# Minibinder mutations against a pyridoxamine 5'-phosphate oxidase family protein

The target was a pyridoxamine 5'-phosphate oxidase family protein from the Terrabacteria group.

Target sequence: MSEEQDDQIRPKPERPHLAEGYGVDRTKVEGMLPWSKVCDLMTTSRNYWIGTTRPDGRPHAMPLWGVWLDEAFYFGTNRNSRKGRNLAANPELVVHLESGDEVVIFEGQAEEVTAKAILSKITQAYATKYAGFDPNPEGGPPEAIYYRLRPKVAYAWLENDFVASATRWHFDSTP

Starting binder sequence: SLDEKYEKYIELVFKNKDQIDVDFLFYAIWALKMLMKNNPDKKKKYKKMYKKLKKKLENFRFIDDDDKEYAESLLKELEQ

In silico complex, binder last:
């Protein structure tokens, strides 16, 4: 194993903190989704939704492209876009899959990515995933910016098996 | 070269049938700007591409007016 410390030491699954009327028994762990299922869904999904907050507090949502690498979600945008200006003022965001049937929801903060080695991995992953698109960061506009989301909280469930499958992860270990 | 990457990128944008992230459309406009700056002897070729990007922008479904205004401002720089 490299000297670089594990970024996230085995997120611990738990039941979501739902109202009692939903029938979720917090003491029963059978059926909870494994983290590997989240990783598979994030890897295989093509489009994602991002939720950000405008300066006046109104939500903003839009679909976007992105790549799942090393258990973090990466996406590129433009500093002058609505989502870019929202994230500059408030880095809190939600990222989730398109489906209400196989649900993954991440909550956390966007972190700007500037390290050239990481940017190279991102652009190579984009090119592999999205038909050869390779927005080389060295040749891009000065307004281009790349973000990383390491979830602070993640949710996953299957609609057709909600009570048994509903799972929450809390990534409370920071730096 | 960067110019070869720019040209390949623009071709990909036109081959995608309305399924492109808006930020990648911004990159395409930027790429054409750089191609025109770097290659004044190819002005006729890049002006043809400029007209196509302008039409694609006019037909693009922007969710946010700020994004539309930004894209229009980038295209206007190419008219100078």
């Amino acid at each position: 194993m490299s000297e670089e410390q594990d970024d996230q030491i085995r997120p611990k699954p738990e039941r979501p903190h739902l109202a009692e009327g939903y029938g979720v028994d917090r003491t029963k762990v059978e059926g909870m989704l494994p983290w590997s299922k989240v990783c598979d869904l994030m890897t295989t999904s093509r489009n994602y939704w991002i939720g950000t907050t405008r300066p006046d507090g109104r939500p903003h949502a839009m679909p976007l492209w992105g790549v799942w690498l090393d258990e973090a979600f990466y996406f590129g945008t433009n500093r002058n876009s609505r989502k870019g200006r929202n994230l500059a003022a408030n880095p809190e965001l939600v990222v989730h899959l398109e489906s209400g049937d196989e649900v993954v929801i991440f909550e956390g903060q966007a972190e700007e990515v500037t390290a050239k080695a990481i940017l190279s991995k991102i652009t190579q992953a984009y090119a592999t995933k999205y038909a050869g698109f390779d927005p080389n960061p060295e040749g891009g506009p000065p307004e281009a910016i790349y973000y990383r989301l390491r979830p602070k909280v993640a949710y996953a469930w299957l609609e057709n098996d909600f009570v048994a499958s509903a799972t929450r992860w809390h990534f409370d270990s920071t730096p | 070269s960067l110019d070869e990457k720019y040209e390949k990128y623009i071709e990909l944008v036109f081959k995608n049938k309305d399924q492109i992230d808006v930020d990648f459309l911004f990159y395409a406009i930027w790429a054409l700007k750089m191609l025109m700056k770097n290659n004044p002897d190819k002005k006729k070729k890049y002006k043809k591409m400029y007209k196509k990007l302008k039409k694609k922008l006019e037909n693009f479904r922007f969710i946010d007016d700020d994004d539309k205004e930004y894209a229009e401002s980038l295209l206007k720089e190419l008219e100078q």

All structures and all effects on binding described here were computed, not measured.

## 1. N16H+F24Y

The model suggested that N16H+F24Y lowered affinity. His16 kept its predecessor's contact with target Phe133 and added Trp65. Tyr24 still touched target Trp65 and Pro135 but lost Tyr126 and Phe133, while binder Tyr27 left target Pro135. Neither mutation could be blamed individually, and the starting design remained the parent sequence.

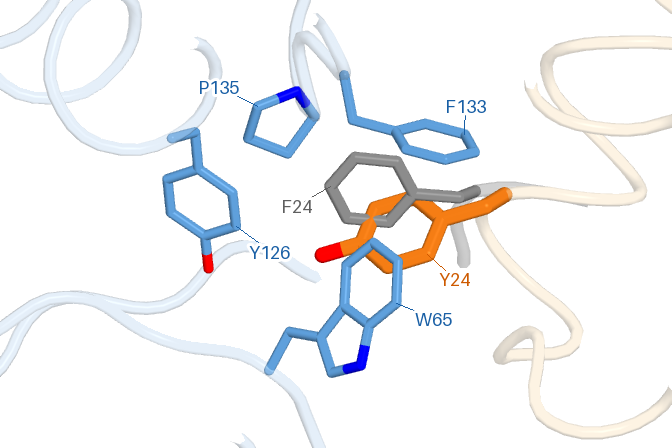
F24Y is shown with the old side chain in gray, the new one in orange, and target Trp65, Tyr126, Phe133 and Pro135 in blue. The close-ups each come from a single predicted structure, whose polar contacts are dashed; the discussion ignores those that don't recur across predictions.

## 2. Y27I

The predicted outcome of Y27I was a more stable complex. In helix 2, Tyr27 had rested against target Pro135, Gly140 and Pro141, whereas isoleucine met Pro135 and Pro137. A compact hydrophobic side chain probably suited this proline-rich loop. Binder Asp64 and Tyr70 also gained hydrogen bonds to target His60 and Asn80, respectively. Y27I was carried forward.

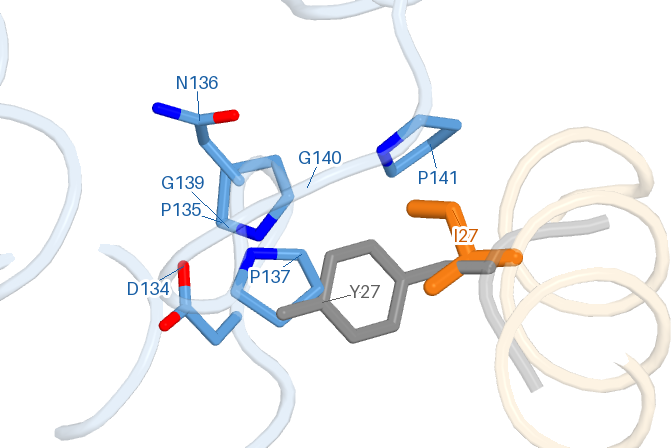
Y27I is shown beside target Pro135, Pro137, Gly140 and Pro141.

## 3. I27N

With I27N, the binder was predicted to hold the target less firmly. Asparagine kept the contact with target Pro137 but exchanged packing against Pro135 for a backbone hydrogen bond. That bond apparently did not repay the loss of nonpolar contact, and Ile27 was retained.

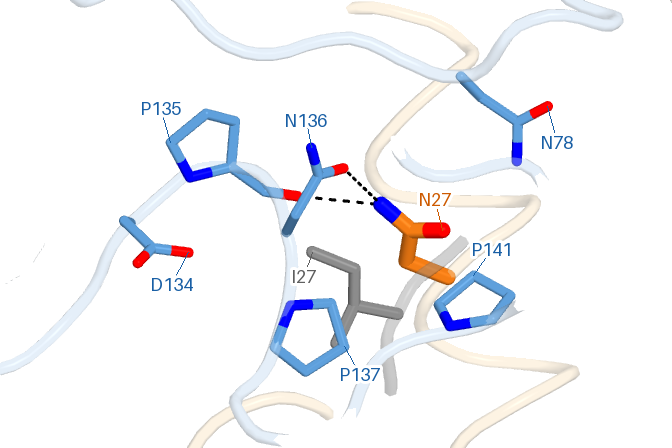
I27N is shown with target Pro135, Pro137 and Pro141.

## 4. W30M

Modelling indicated that W30M left affinity far lower. The tryptophan in helix 2 had lain across target Gly139, Gly140 and Pro141; methionine reached only Pro141 and Glu143. Glycines leave the backbone accessible, and a flat ring probably covered it better than a flexible chain. The candidate was dropped.

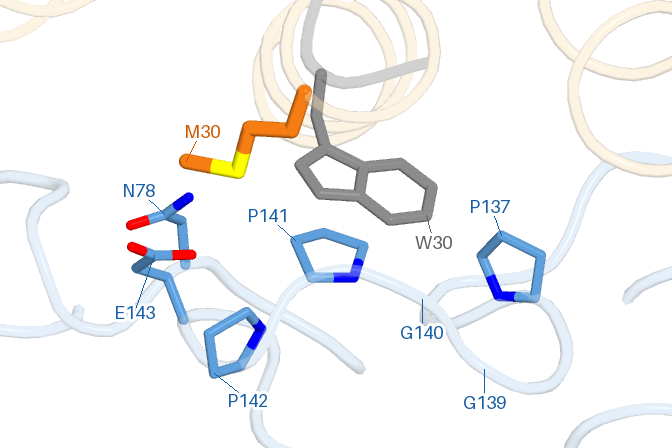
W30M appears alongside target Gly139, Gly140, Pro141 and Glu143.

## 5. Y6R+F24N

Y6R+F24N left the computed stability of the complex about unchanged. In helix 1, Arg6 lost the tyrosine's hydrogen bond to the target Glu138 backbone and found no lasting partner. Phe24 had contacted target Trp65, Tyr126, Phe133, Asp134 and Pro135, of which Asn24 kept only Phe133. A new salt bridge between binder Asp64 and target Arg54 may have offset some loss. Neither mutation was kept.

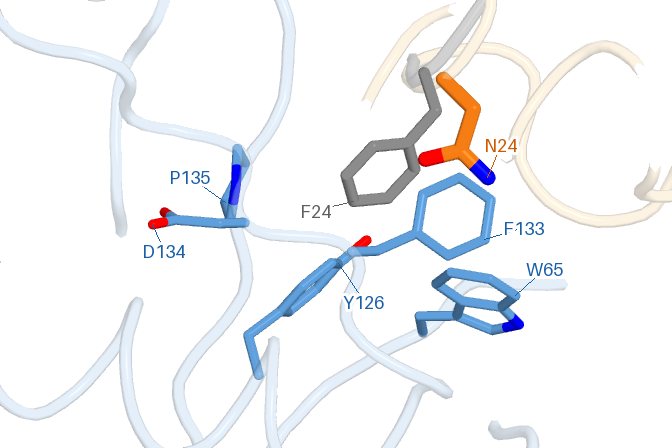
F24N is shown among target Trp65, Tyr126, Phe133 and Pro135.

## 6. M49F

With M49F, the binder was expected to hold the target about as firmly as before. Neither side chain at this helix 3 position engaged the target consistently, which probably explained the neutral result. The parent sequence stood.

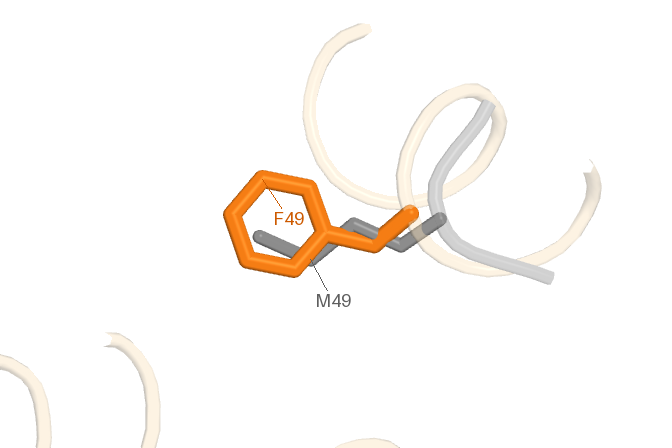
M49F is shown with no target residue near enough to draw.

## 7. Y9I+L12F

The model suggested that Y9I+L12F sharply reduced affinity. Ile9 touched target Pro137, losing the tyrosine's hydrogen bond to the Asp134 backbone. Leu12 had met target Gly132 and Phe133, while Phe12 spread over Trp65, Tyr130, Ala131 and Phe133. Binder Asp21 also lost its hydrogen bond to the target Trp65 backbone. The larger ring may have disturbed its neighbors, but the mutations were not separated, and both were discarded.

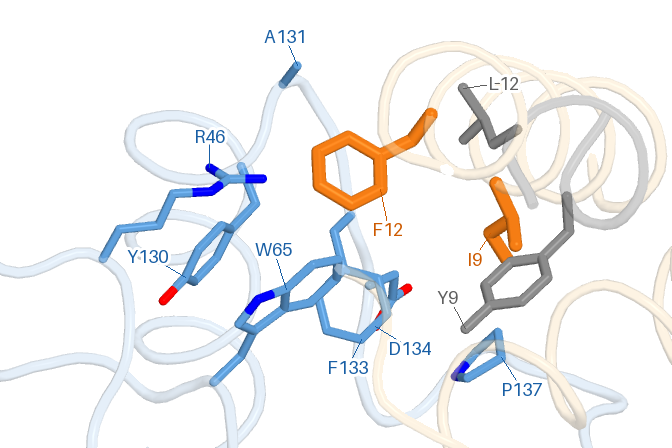
Y9I+L12F is shown with target Trp65, Tyr130, Phe133, Asp134 and Pro137.

## 8. F62N

The computed effect of F62N was to stabilize the complex. This binder loop position exchanged contact with target Met62 for contact with Pro63. A small polar residue may have suited the loop better, although the contacts alone did not explain the gain. F62N joined Y27I in the parent sequence.

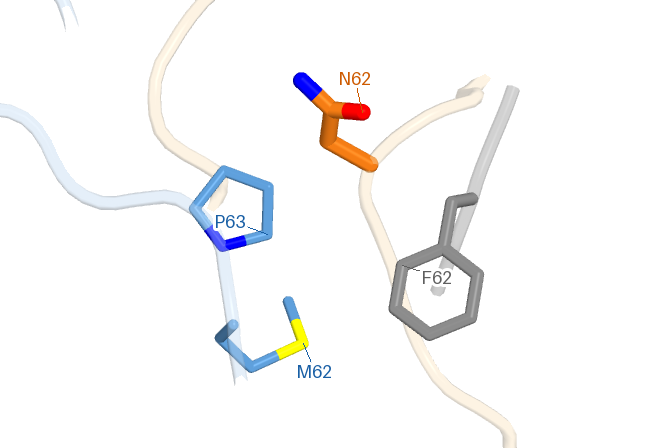
F62N appears next to target Met62 and Pro63.

## 9. I63A

With I63A, the modelled binder held the target less tightly. Ile63 had only grazed target Met62, and alanine made no persistent contact. Farther away, binder Asp21 lost its packing and backbone hydrogen bond with target Trp65, so the cost may have been indirect. Ile63 was retained.

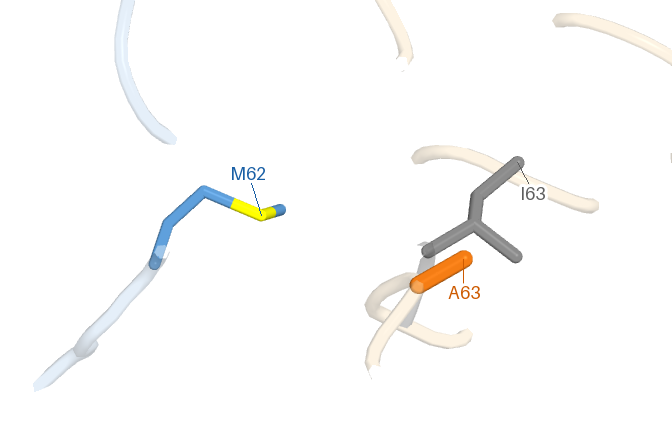
I63A is shown near target Met62.

## 10. F24N

According to the model, F24N alone left affinity about where it was. Asparagine again kept only target Phe133 from the phenylalanine's broad, largely aromatic patch, while binder Tyr9 gained contact with that same residue. The extensive packing of Phe24 thus appeared dispensable. The mutation was not adopted.

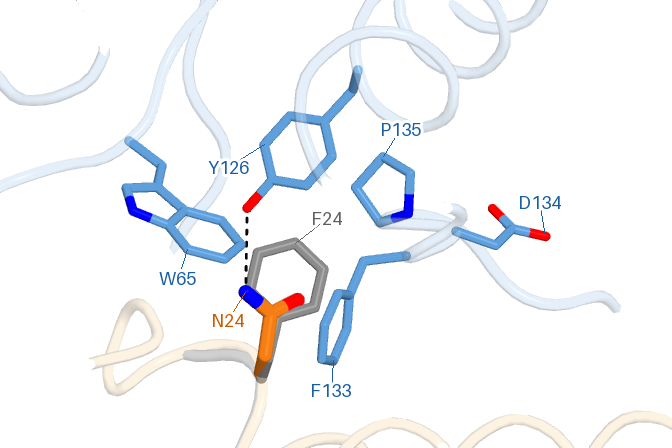
F24N is shown with target Trp65, Tyr126, Phe133, Asp134 and Pro135.

## 11. F26L

The predicted outcome of F26L was a less stable complex. Both side chains rested against target Asn78, but with leucine, binder Tyr70 lost its hydrogen bond to that residue. The Phe26 ring may have helped align these partners, and it stayed in the parent sequence.

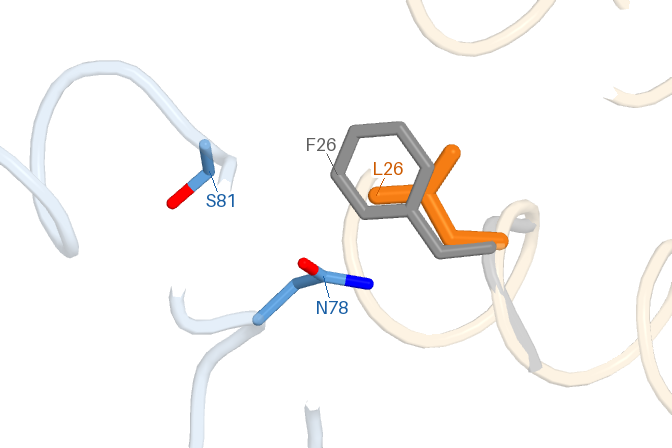
F26L appears beside target Asn78 and Ser81.

## 12. N16K+F24N

With N16K+F24N, the binder's predicted grip was essentially unchanged. Lys16 gave up the asparagine's contact with target Phe133 and sat near the likewise positive Arg46. Asn24 retained only target Trp65 and Phe133. The contacts did not explain why possible repulsion and reduced packing were tolerated. The candidate was set aside.

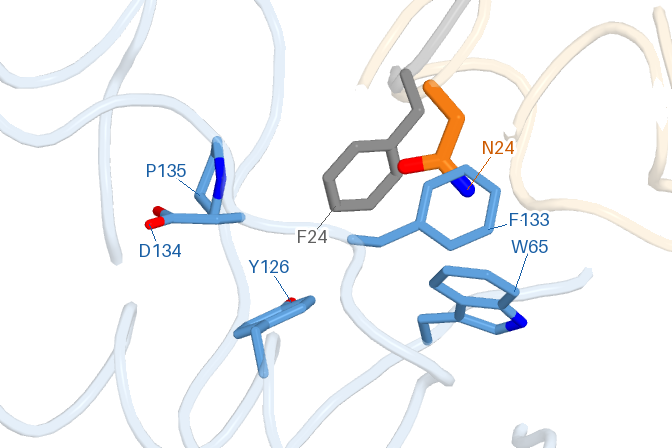
F24N is shown against target Trp65, Tyr126 and Phe133.

## 13. Y70T

The model suggested that Y70T greatly lowered affinity. From helix 4, Tyr70 had packed against target Asn78 and Asn80 and hydrogen-bonded to both. Threonine also carries a hydroxyl but was presumably too short to reach, and it formed no stable contact. Tyr70 was kept.

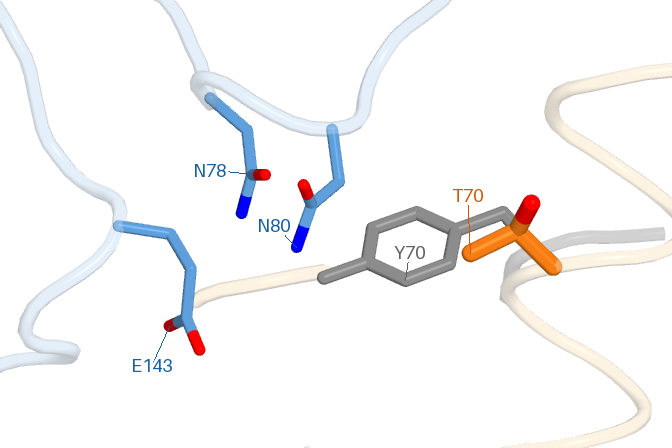
Y70T is shown with target Asn78, Asn80 and Glu143.

## 14. W30I+Y70L

W30I+Y70L strongly destabilized the modelled complex. Ile30 kept target Pro141 but lost Gly139 and Gly140. Leu70 touched target Asn78, Asn80 and Ser81 without the tyrosine's hydrogen bonds. The binder also shifted, and its Leu2, Lys5 and Tyr6 lost their interactions with target Glu138. Either missing ring could have contributed, and the candidate was dropped.

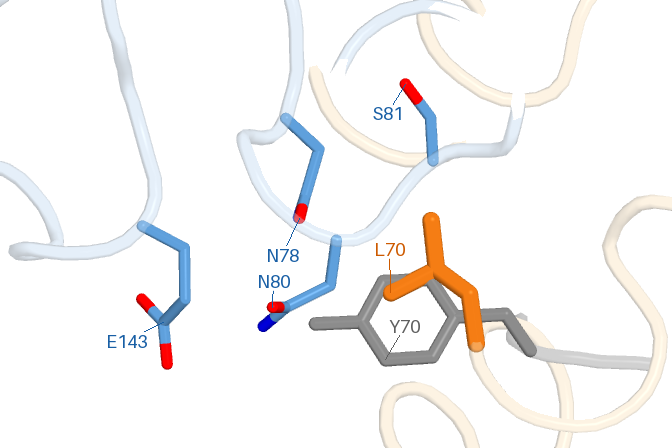
Y70L appears alongside target Asn78, Asn80 and Ser81.

## 15. W30Y

With W30Y, the binder was predicted to hold the target about as firmly. Tyrosine covered target Gly140, Pro141 and Pro142, one residue along from the tryptophan's footprint. Set against the methionine result, this suggested that an aromatic face mattered more than tryptophan itself. The parent sequence kept Trp30.

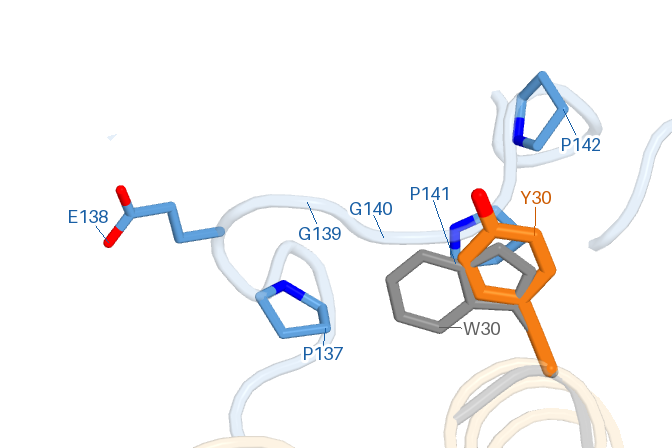
W30Y is shown beside target Gly139, Gly140, Pro141 and Pro142.

## 16. Y9S+L12K

Modelling indicated that Y9S+L12K raised affinity. Ser9 gave up the tyrosine's packing and hydrogen bond with target Asp134. Lys12 preserved the leucine's contact with target Phe133, added Gly132 and hydrogen-bonded to the Ala131 backbone. Lysine can pack with its hydrocarbon stem while its amine reaches a carbonyl, which may have helped, although neither mutation was tested alone. Binder Ile27 also gained contact with target Pro141. Both mutations were carried forward.

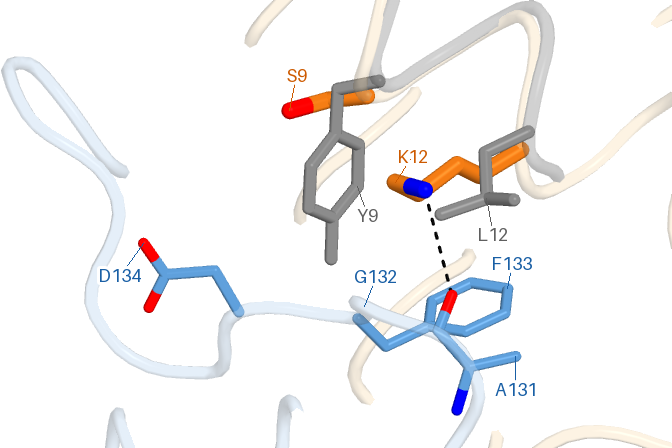
Y9S+L12K is shown with target Ala131, Gly132, Phe133 and Asp134.

## Final design and target preferences

The best candidate carried Y9S+L12K+Y27I+F62N. Its predicted binding was far better than that of the starting design, and its interface was modelled with confidence.

Final binder sequence: SLDEKYEKSIEKVFKNKDQIDVDFLFIAIWALKMLMKNNPDKKKKYKKMYKKLKKKLENFRNIDDDDKEYAESLLKELEQ

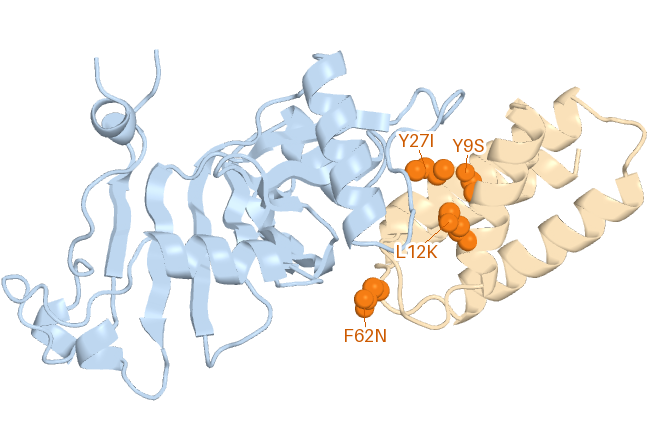
The final complex is shown with the target in pale blue, the binder in pale orange and the mutated side chains as orange spheres.

The predictions favored an interface carried by binder positions 30 and 70: tryptophan or tyrosine at 30, lying across the target loop around Gly140 and Pro141, and tyrosine at 70, reaching target Asn78 and Asn80 to pack and hydrogen-bond. In support, they favored compact, nonpolar Ile27 against the target's prolines, aromatic Phe26 beside target Asn78, and Asn62 with Ile63 in the binder loop. Ser9 and Lys12 were favored as a pair, with the lysine bonding to the target backbone. Position 24 tolerated asparagine, and position 49 tolerated phenylalanine.

The predictions argued against nonaromatic residues at binder positions 26, 30 and 70, asparagine at 27, alanine at 63, and the combinations Y9I+L12F and N16H+F24Y.